# Design review: a nanobody against a PadR-family regulator

The nanobody covered a patch of strands, loops and flanking helices on the target, a transcription regulator PadR N-terminal domain-containing protein from Bacillota. The strands presented glutamates among lysine and arginine side chains, while a neighbouring loop and helices added isoleucine, tyrosine, tryptophan and another glutamate.

Target sequence: MKEQITRRIFNGLIYVHILHHGNIGEFYGSWMIEELKEHGYNISPGTLYPLLKSMVEENLIEKEDRNVNGKIRKYYKTTQKGNKLLFELKNNLKELFNDIELQ

Starting nanobody: EVQLVESGGGVVQPGGSLRLSCAASGFTISDYFMYWYRQAAGIERELIATIFSSGSTDYVDSVKGRFTISRDNSENTMYLQMNSLRAEDTGLYYCARFDPPRGGQYYWGQGTLVTVSS

Predicted starting complex, target first:
């Protein structure tokens, strides 16, 4: 129960991290894995890349290939649709935090 | 070295048009996502338009349909065509490039001022 609840919250927060960092600027998959690790989220490529793919299909982020030093790397950027969702999610998280803190 | 130089700002009446330019040096502009930001007095910089490496574009709602981002790869220059300008569009306009491998760093120009007033 504890680990299942924590995992579900963790997975939900990863969407917020992706939208947030893609709002700051473009990113690539291995960059996001390292960034999440620094925040305490250990995510595998097998979990991250299907999330990114689904977010691209929903037009929340956009993907493009870029040749970087002879390597093809996929870059992602949060779209305006994704930014609208990010704004809604931030408001929801702010409301939750405020409710918990008033206890 | 990476440099971005904005130009084309000025004073214009509501409903008017301006075309901003961003001359880039030290990199090939079409290899990167390129951004236009604006900053009104007392407010944080706001992303308003993106042109992707492919040439596809994305805009915030407040400028969609009025502003067009474009680039000329032969001149290594990005543009922002601003039509139907409103008083709310007044501010400093910046072009930008982001570089994630260096710990997430923006490269900015110095900005060009757009004033929309009657």
């Amino acid at each position: 129960m504890k680990e299942q609840i924590t995992r579900r919250i963790f997975n939900g927060l990863i969407y917020v991290h992706i939208l947030h960092h893609g709002n700051i600027g473009e990113f690539y998959g291995s960059w996001m894995i390292e960034e999440l690790k620094e925040h305490g989220y250990n995510i595998s490529p097998g979990t991250l890349y299907p999330l990114l793919k689904s977010m691209v299909e929903e037009n929340l982020i956009e993907k493009e290939d870029r040749n970087v030093n002879g390597k093809i790397r996929k870059y992602y950027k949060t779209t305006q649709k994704g930014n609208k969702l990010l704004f809604e999610l931030k408001n929801n998280l702010k409301e939750l935090f405020n409710d918990i803190e008033l206890q | 070295e990476v440099q971005l130089v904005e130009s084309g700002g000025g004073v214009v009446q509501p409903g008017g048009s301006l075309r901003l330019s961003c001359a880039a040096s030290g990199f090939t502009i079409s290899d990167y996502f390129m951004y236009w930001y604006r900053q009104a007095a007392g407010i944080e910089r706001e992303l308003i338009a993106t042109i992707f490496s492919s040439g596809s574009t994305d805009y915030v709602d407040s400028v969609k349909g009025r502003f067009t981002i474009s680039r000329d790869n032969s001149e290594n220059t990005m543009y922002l065509q601003m039509n139907s300008l409103r008083a709310e569009d007044t501010g400093l306009y910046y072009c930008a490039r982001f570089d994630p491998p260096r710990g997430g760093q923006y490269y900015w120009g110095q900005g060009t001022l757009v004033t929309v007033s009657s």

Residues are numbered sequentially along each chain, not by an antibody scheme. All structures and changes in binding were computed predictions, and none was checked by experiment.

In the starting model, Phe33 and Tyr35 of the binder's CDR1 met target Glu26 and Lys77. CDR2 lay against target Glu62 and Glu64 and extended to Gln80, while CDR3 covered target Ile24, Gly25, Glu26, Tyr28 and Trp31. From the framework, Val60 touched target Gln80 and Asp61 formed a salt bridge with target Lys84. Every mutation below was in the binder, and each step was compared with the baseline, the best design up to that point.

## Step 1: Phe52Leu, Pro101Asp and Tyr106His

With Phe52Leu, Pro101Asp and Tyr106His, the design ranked far higher and became the baseline. In CDR3, Pro101 had only grazed target Tyr28, whereas Asp101 lay against it, hydrogen-bonded to it and formed a salt bridge with target Arg73. In CDR2, the smaller Leu52 kept the contacts with target Glu62 and Glu64 but no longer reached Lys77. His106, like the tyrosine before it, touched target Ile24 and hydrogen-bonded to its backbone.

The new polar contacts offered a plausible explanation, but the gain could not be assigned to any one mutation. All three were carried forward.

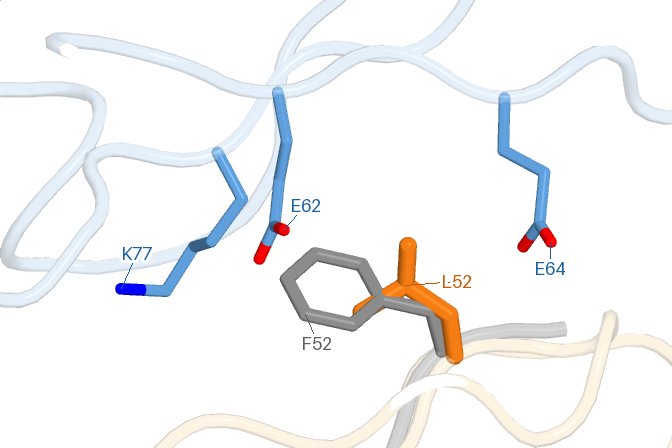
Phe52Leu beside target Glu62, Glu64 and Lys77, with the old side chain in gray, the new one in orange and target residues in blue. Throughout, dashed lines are the polar contacts of just the one model drawn; a bond that most other predictions lack is treated as absent in the text.

## Step 2: Phe33Lys, Asp58His and Gly104Phe

Phe33Lys, Asp58His and Gly104Phe sharply reduced predicted binding and were dropped. Phe33 had rested against target Glu26, Glu64, Tyr75 and Lys77, Asp58 had hydrogen-bonded to the backbone of target Gln80, and Gly104 had brushed target Ile24. The variant could not be placed reliably on the target, so its contacts were unknown. Losing a central aromatic ring was a likely cost, though the other mutations may have contributed.

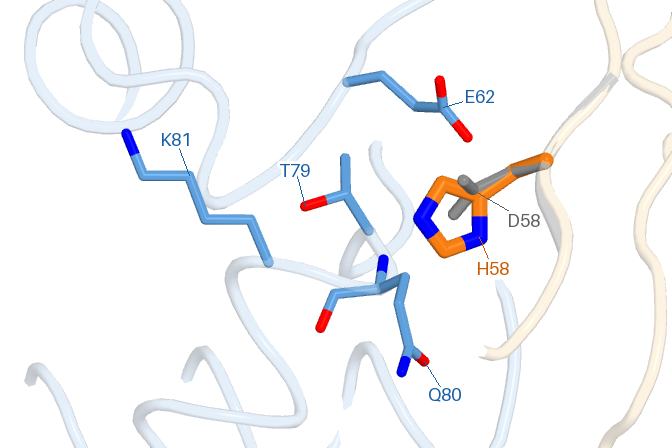
Asp58His, laid onto the baseline's pose, with target Glu62, Thr79, Gln80 and Lys81.

## Step 3: Pro100Met

Pro100Met ranked lower and was not kept. In CDR3, Pro100 had sat against target Tyr28 and Trp31, with a backbone hydrogen bond to Trp31. Methionine preserved these contacts and also reached target Glu26, Phe27 and Tyr75, but the neighbouring binder Asp101 lost its packing against Tyr28 and its salt bridge with Arg73. Proline restricts the backbone, and the loop shape it supported may have mattered more than the extra reach of a flexible side chain.

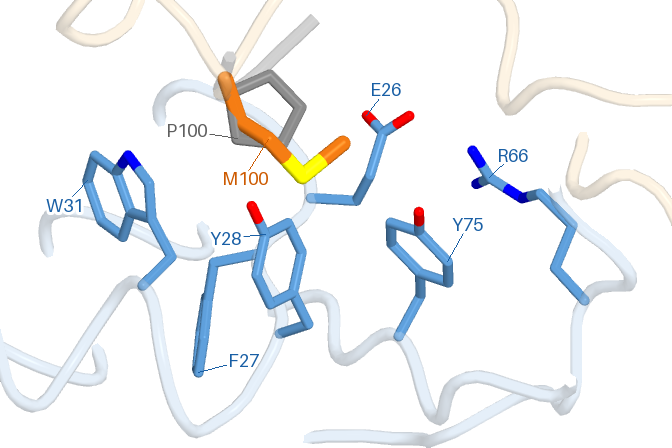
Pro100Met with target Glu26, Phe27, Tyr28, Trp31, Arg66 and Tyr75.

## Step 4: Leu52Arg, Ser54Lys and Gly104Trp

The combination of Leu52Arg, Ser54Lys and Gly104Trp ranked far lower, leaving the baseline in place. Leu52 had lain across target Glu62 and Glu64, Ser54 had hydrogen-bonded to Glu64, and Gly104 had scarcely met the target. No dependable binding arrangement emerged for the variant. Positive charges might seem suited to those glutamates, but long side chains may not have fitted where CDR2 approached so closely. Any effect of the bulky tryptophan could not be separated from theirs.

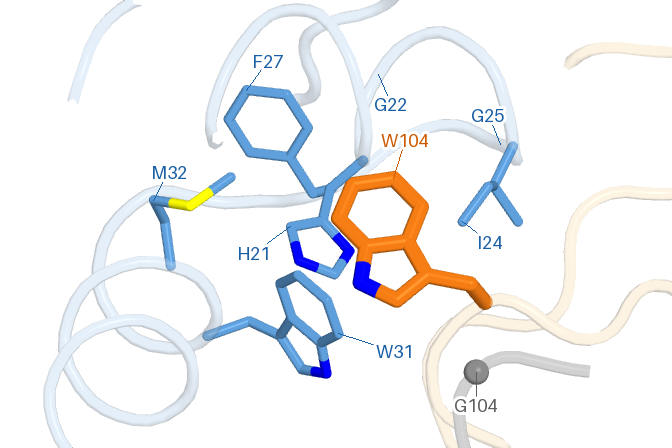
Gly104Trp, laid onto the baseline's pose, with target residues including His21, Ile24, Phe27 and Trp31.

## Step 5: Ser54Tyr

Ser54Tyr alone was expected to reduce affinity greatly, and serine stayed. Ser54 had used both its backbone and its hydroxyl to hydrogen-bond with target Glu64, and with tyrosine the binder's placement became uncertain. Tyrosine also has a hydroxyl, but holds it at the far end of a large ring. This position probably needed a small side chain with a donor close to the backbone.

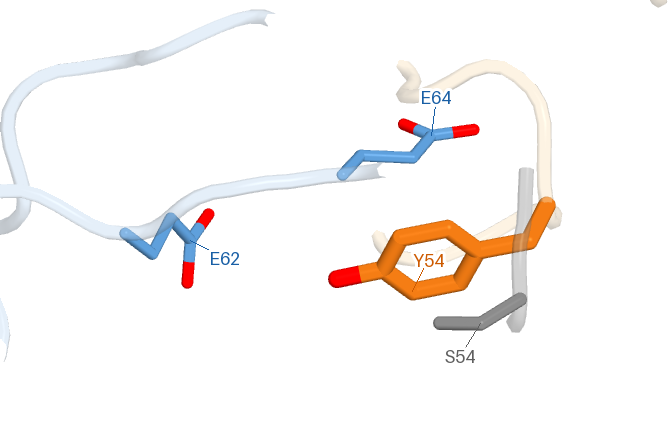
Ser54Tyr with target Glu62 and Glu64.

## Step 6: Leu52Lys

Predicted binding fell steeply with Leu52Lys, which was discarded. Leucine had pressed against target Glu62 and Glu64, and the lysine variant gave no trustworthy complex. Both phenylalanine and leucine had been accommodated here, suggesting a nonpolar contact with the carbon portions of the glutamate side chains. Partly burying a charge, not far from target Lys77, may have cost more than the nearby acids could repay.

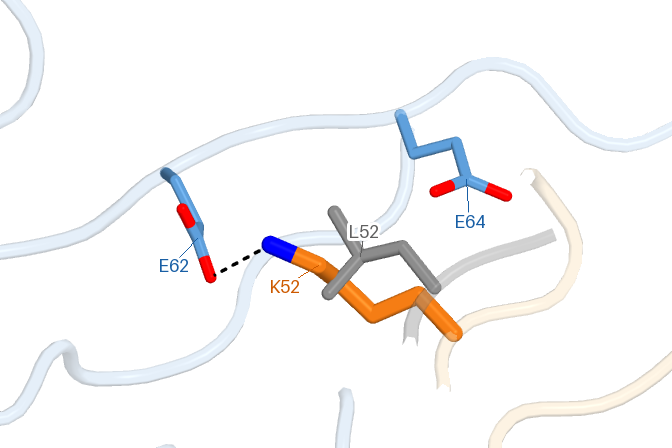
Leu52Lys with target Glu62 and Glu64.

## Step 7: Tyr35Phe, Ser54Asn and Tyr59Phe

Tyr35Phe, Ser54Asn and Tyr59Phe together ranked far below the baseline and were set aside. Tyr35 had hydrogen-bonded to both the backbone and side chain of target Glu26 while leaning on Lys77. Ser54 had engaged target Glu64, and Tyr59 had only skimmed target Gln80.

The variant's position on the target was unresolved. Although each mutation looked conservative, phenylalanine lacked the hydroxyl for bonding to Glu26, and asparagine moved the donor at position 54 outward. Either could have explained the loss.

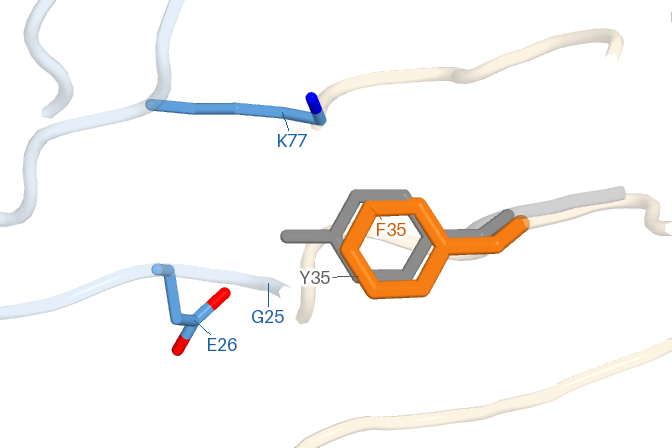
Tyr35Phe with target Gly25, Glu26 and Lys77.

## Step 8: Gln105Lys

Gln105Lys left predicted binding essentially unchanged and was not adopted. Neither side chain at this CDR3 position made lasting contact with the target, so the added charge apparently had no partner to attract or repel.

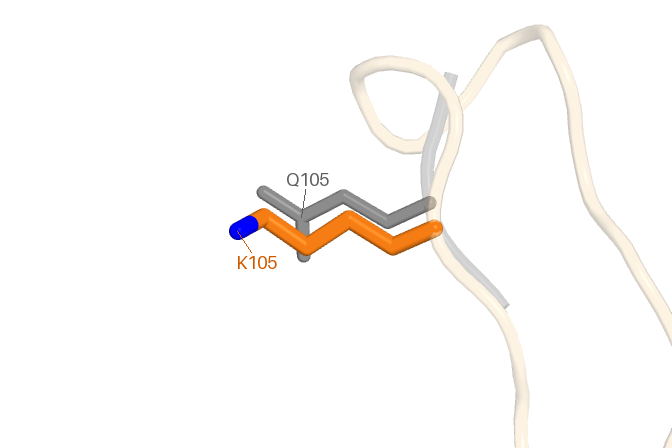
Gln105Lys, with no target residue close enough to be drawn.

## Step 9: Leu52His, Asp58His and Asp101Ser

A large drop in predicted binding followed Leu52His, Asp58His and Asp101Ser, and none was retained. In the baseline, Leu52 had covered target Glu62 and Glu64, Asp58 had bonded to the target's Gln80 backbone, and Asp101 had engaged target Tyr28 and Arg73. The new complex was too uncertain to interpret. A polar ring at position 52 and a shorter, uncharged residue at 101 could have disturbed CDR2 and CDR3 at once, but no single cause was isolated.

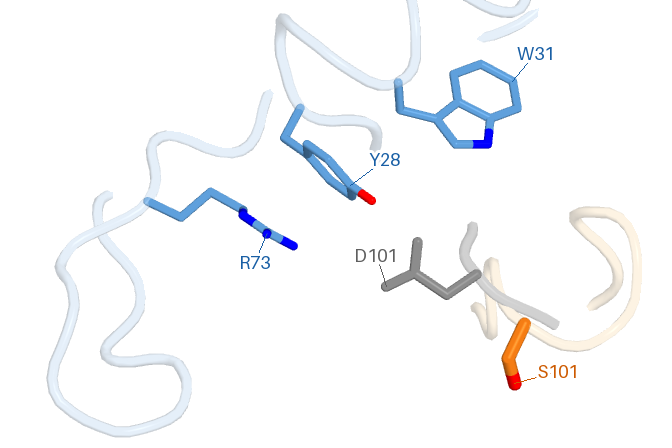
Asp101Ser, laid onto the baseline's pose, with target Tyr28, Trp31 and Arg73.

## Step 10: Tyr32Asp, Tyr35Trp and Ser54Asp

The variant carrying Tyr32Asp, Tyr35Trp and Ser54Asp ranked far lower and was rejected. The original residues had contacted target Arg66, Glu26 and Glu64, respectively, and no reliable placement was found for their replacements. Aspartate at 54 would have put a negative charge beside Glu64 in place of a hydrogen-bond donor. Tryptophan at 35 was unlikely to reproduce the bonding of the tyrosine hydroxyl, and position 32 lost its ring. Any of these may have mattered.

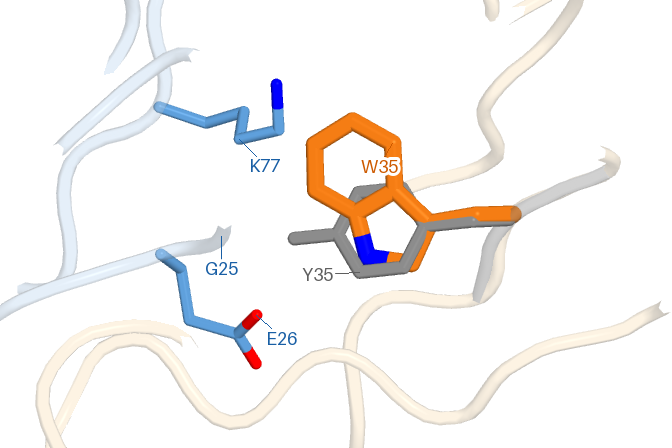
Tyr35Trp, laid onto the baseline's pose, with target Gly25, Glu26 and Lys77.

## Step 11: Ser53Pro, Tyr59Leu and Phe98Pro

Ser53Pro, Tyr59Leu and Phe98Pro were expected to reduce affinity severely, so the baseline stood. Ser53 had hydrogen-bonded to target Glu64 through backbone and side chain, Phe98 had covered target Ile24, Gly25 and Glu26, and Tyr59 had been peripheral. The variant had no well-defined binding mode. Proline lacks a backbone amide hydrogen, so it may have broken the bonding at position 53, while at 98 it removed an aromatic surface and could have reshaped CDR3.

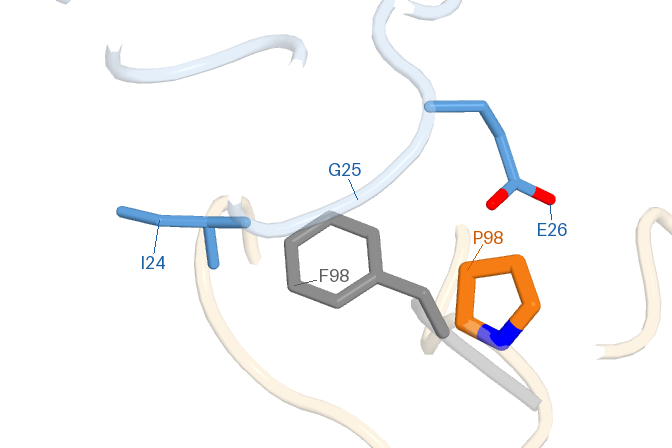
Phe98Pro, laid onto the baseline's pose, with target Ile24, Gly25 and Glu26.

## Step 12: Asp58Gln

Asp58Gln ranked about level with the baseline, and aspartate remained. This CDR2 residue had hydrogen-bonded to the backbone of target Gln80 while sitting near the like charge of target Glu62. Glutamine removed that repulsion and hydrogen-bonded to Glu62, but gave up the Gln80 bond. The gain and loss appeared to cancel.

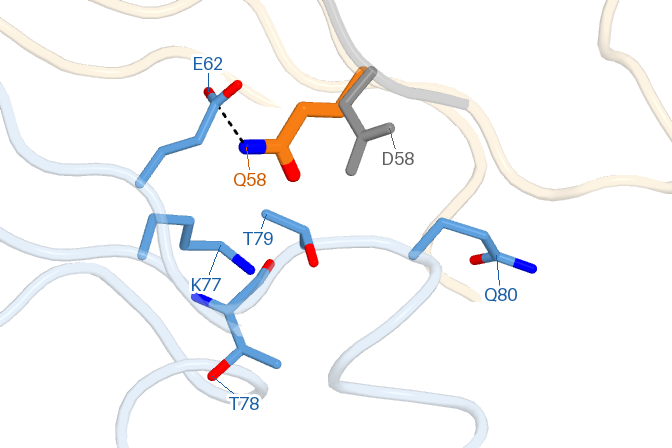
Asp58Gln with target Glu62, Lys77, Thr78, Thr79 and Gln80.

## Step 13: Gly104Asn

With Gly104Asn, predicted binding was about the same, and the mutation was not carried forward. Glycine had made only glancing contact with target Ile24, whereas asparagine settled against target Trp31. CDR3 evidently had room for a modest side chain here, but the new contact brought no clear benefit.

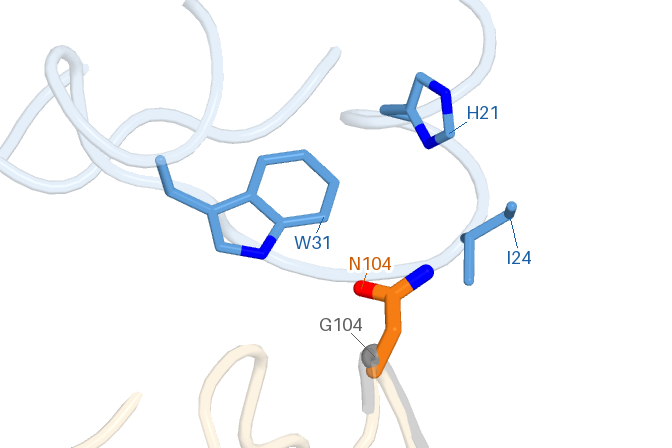
Gly104Asn with target His21, Ile24 and Trp31.

## Step 14: Ile29Phe

Ile29Phe improved predicted binding and entered the baseline. Neither residue at this CDR1 position touched the target consistently, and elsewhere the salt bridge between binder Asp101 and target Arg73 disappeared. The contacts therefore did not explain the gain. The larger ring may have supported the shape of CDR1 from within, though this remained conjecture.

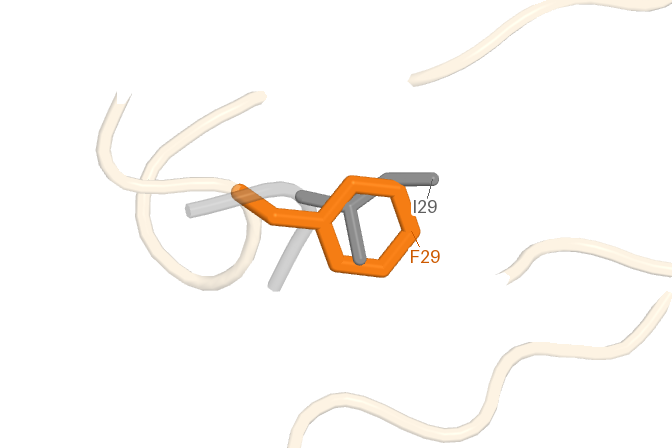
Ile29Phe, with no target residue near enough to be drawn.

## Step 15: Asp101Val

Asp101Val ranked lower than the new baseline and was dropped. Aspartate had rested against target Tyr28 and hydrogen-bonded to it, while valine merely brushed target Trp31. Binder Tyr32 also lost its contact with target Arg66. Because the Arg73 salt bridge was already absent, the result suggested that aspartate was useful for its interaction with Tyr28, whose hydrogen bond a nonpolar side chain could not replace.

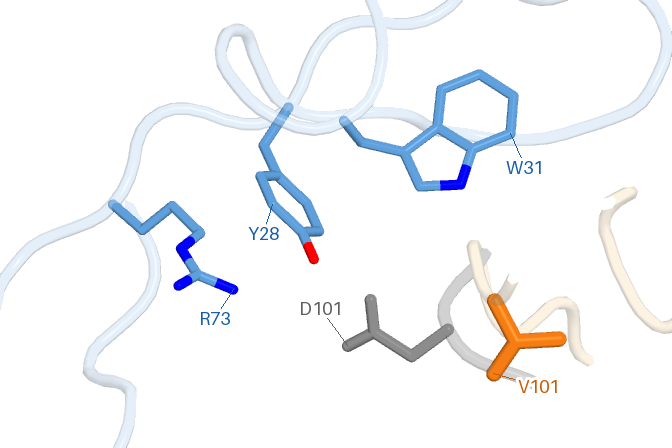
Asp101Val with target Tyr28, Trp31 and Arg73.

## Step 16: Pro100Lys

Pro100Lys greatly reduced predicted binding, and proline was kept. Lysine still touched target Trp31 and reached Glu26 and Phe27, but lost the Tyr28 contact and the backbone hydrogen bond to Trp31. Binder Asp101 regained its salt bridge with target Arg73, which did not compensate. As with methionine, a flexible chain seemed a poor substitute for proline, and a charge in this largely aromatic patch may have added to the cost.

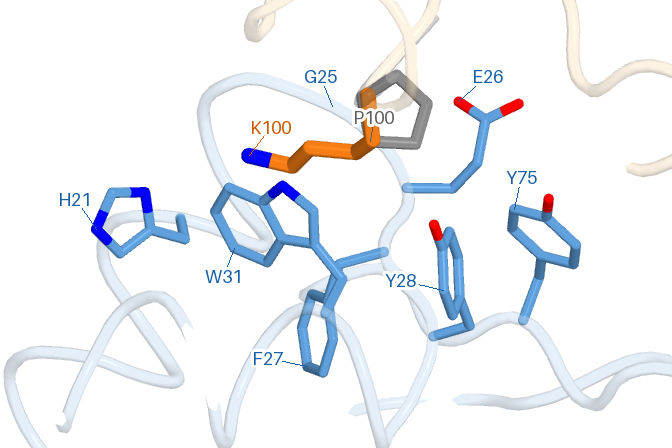
Pro100Lys with target residues including Glu26, Phe27, Tyr28 and Trp31.

## Step 17: Asp31Tyr, Tyr35Asp and Phe98Lys

Asp31Tyr, Tyr35Asp and Phe98Lys ranked far lower as a set and were not retained. Asp31 had lain against target Arg66 and bonded to it through its own backbone, while Tyr35 and Phe98 had converged on target Glu26. The variant could not be positioned with confidence. Replacing both rings with charged groups, including an acid beside Glu26, probably disrupted this region, although the individual effects were not separated.

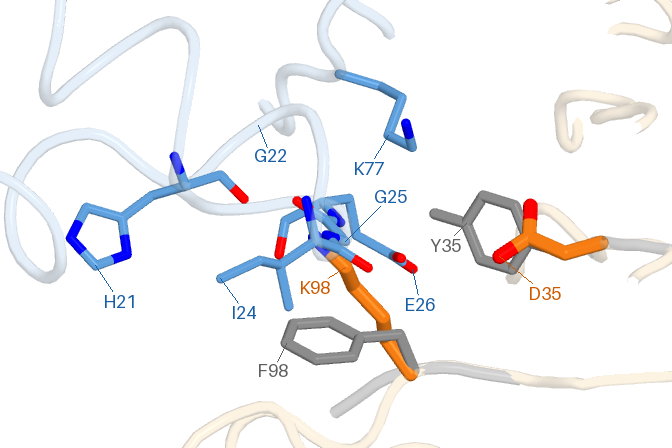
Phe98Lys and Tyr35Asp, laid onto the baseline's pose, with target residues including Ile24, Gly25, Glu26 and Lys77.

## The final design

The best design came from step 14 and carried Ile29Phe, Phe52Leu, Pro101Asp and Tyr106His. It ranked far higher than the starting nanobody, and its interface was predicted with moderate confidence.

Final sequence: EVQLVESGGGVVQPGGSLRLSCAASGFTFSDYFMYWYRQAAGIERELIATILSSGSTDYVDSVKGRFTISRDNSENTMYLQMNSLRAEDTGLYYCARFDPDRGGQHYWGQGTLVTVSS

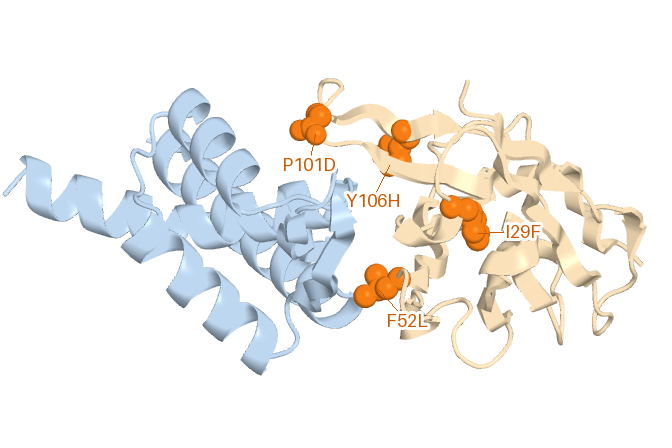
The whole final complex, with the target in pale blue, the binder in pale orange and side chains that differ from the start as orange spheres.

## What this target wants from a binder

Around target Glu26, the predictions favored aromatic binder residues: Phe33, Phe98 and the hydrogen-bonding Tyr35. These were changed only in combinations, so their individual importance was inferred. Against target Glu62 and Glu64, the favored arrangement was a nonpolar Leu52 beside small donors, Ser53 and Ser54. Lysine at 52 or tyrosine at 54 was enough to reduce predicted binding sharply.

At target Tyr28 and Trp31, the predictions favored a rigid Pro100 followed by a hydrogen-bonding Asp101. Binder His106 and Asp61 made further contacts with target Ile24 and Lys84, respectively, and binder Phe29 helped without steady contact. Positions 58, 104 and 105 each tolerated a polar replacement without gain.

The predictions argued against long, flexible residues at 100, valine at 101, bulk at 54, and positive charge at 52 despite the acidic surface opposite. Extra contacts or a restored salt bridge did not by themselves make a design rank higher.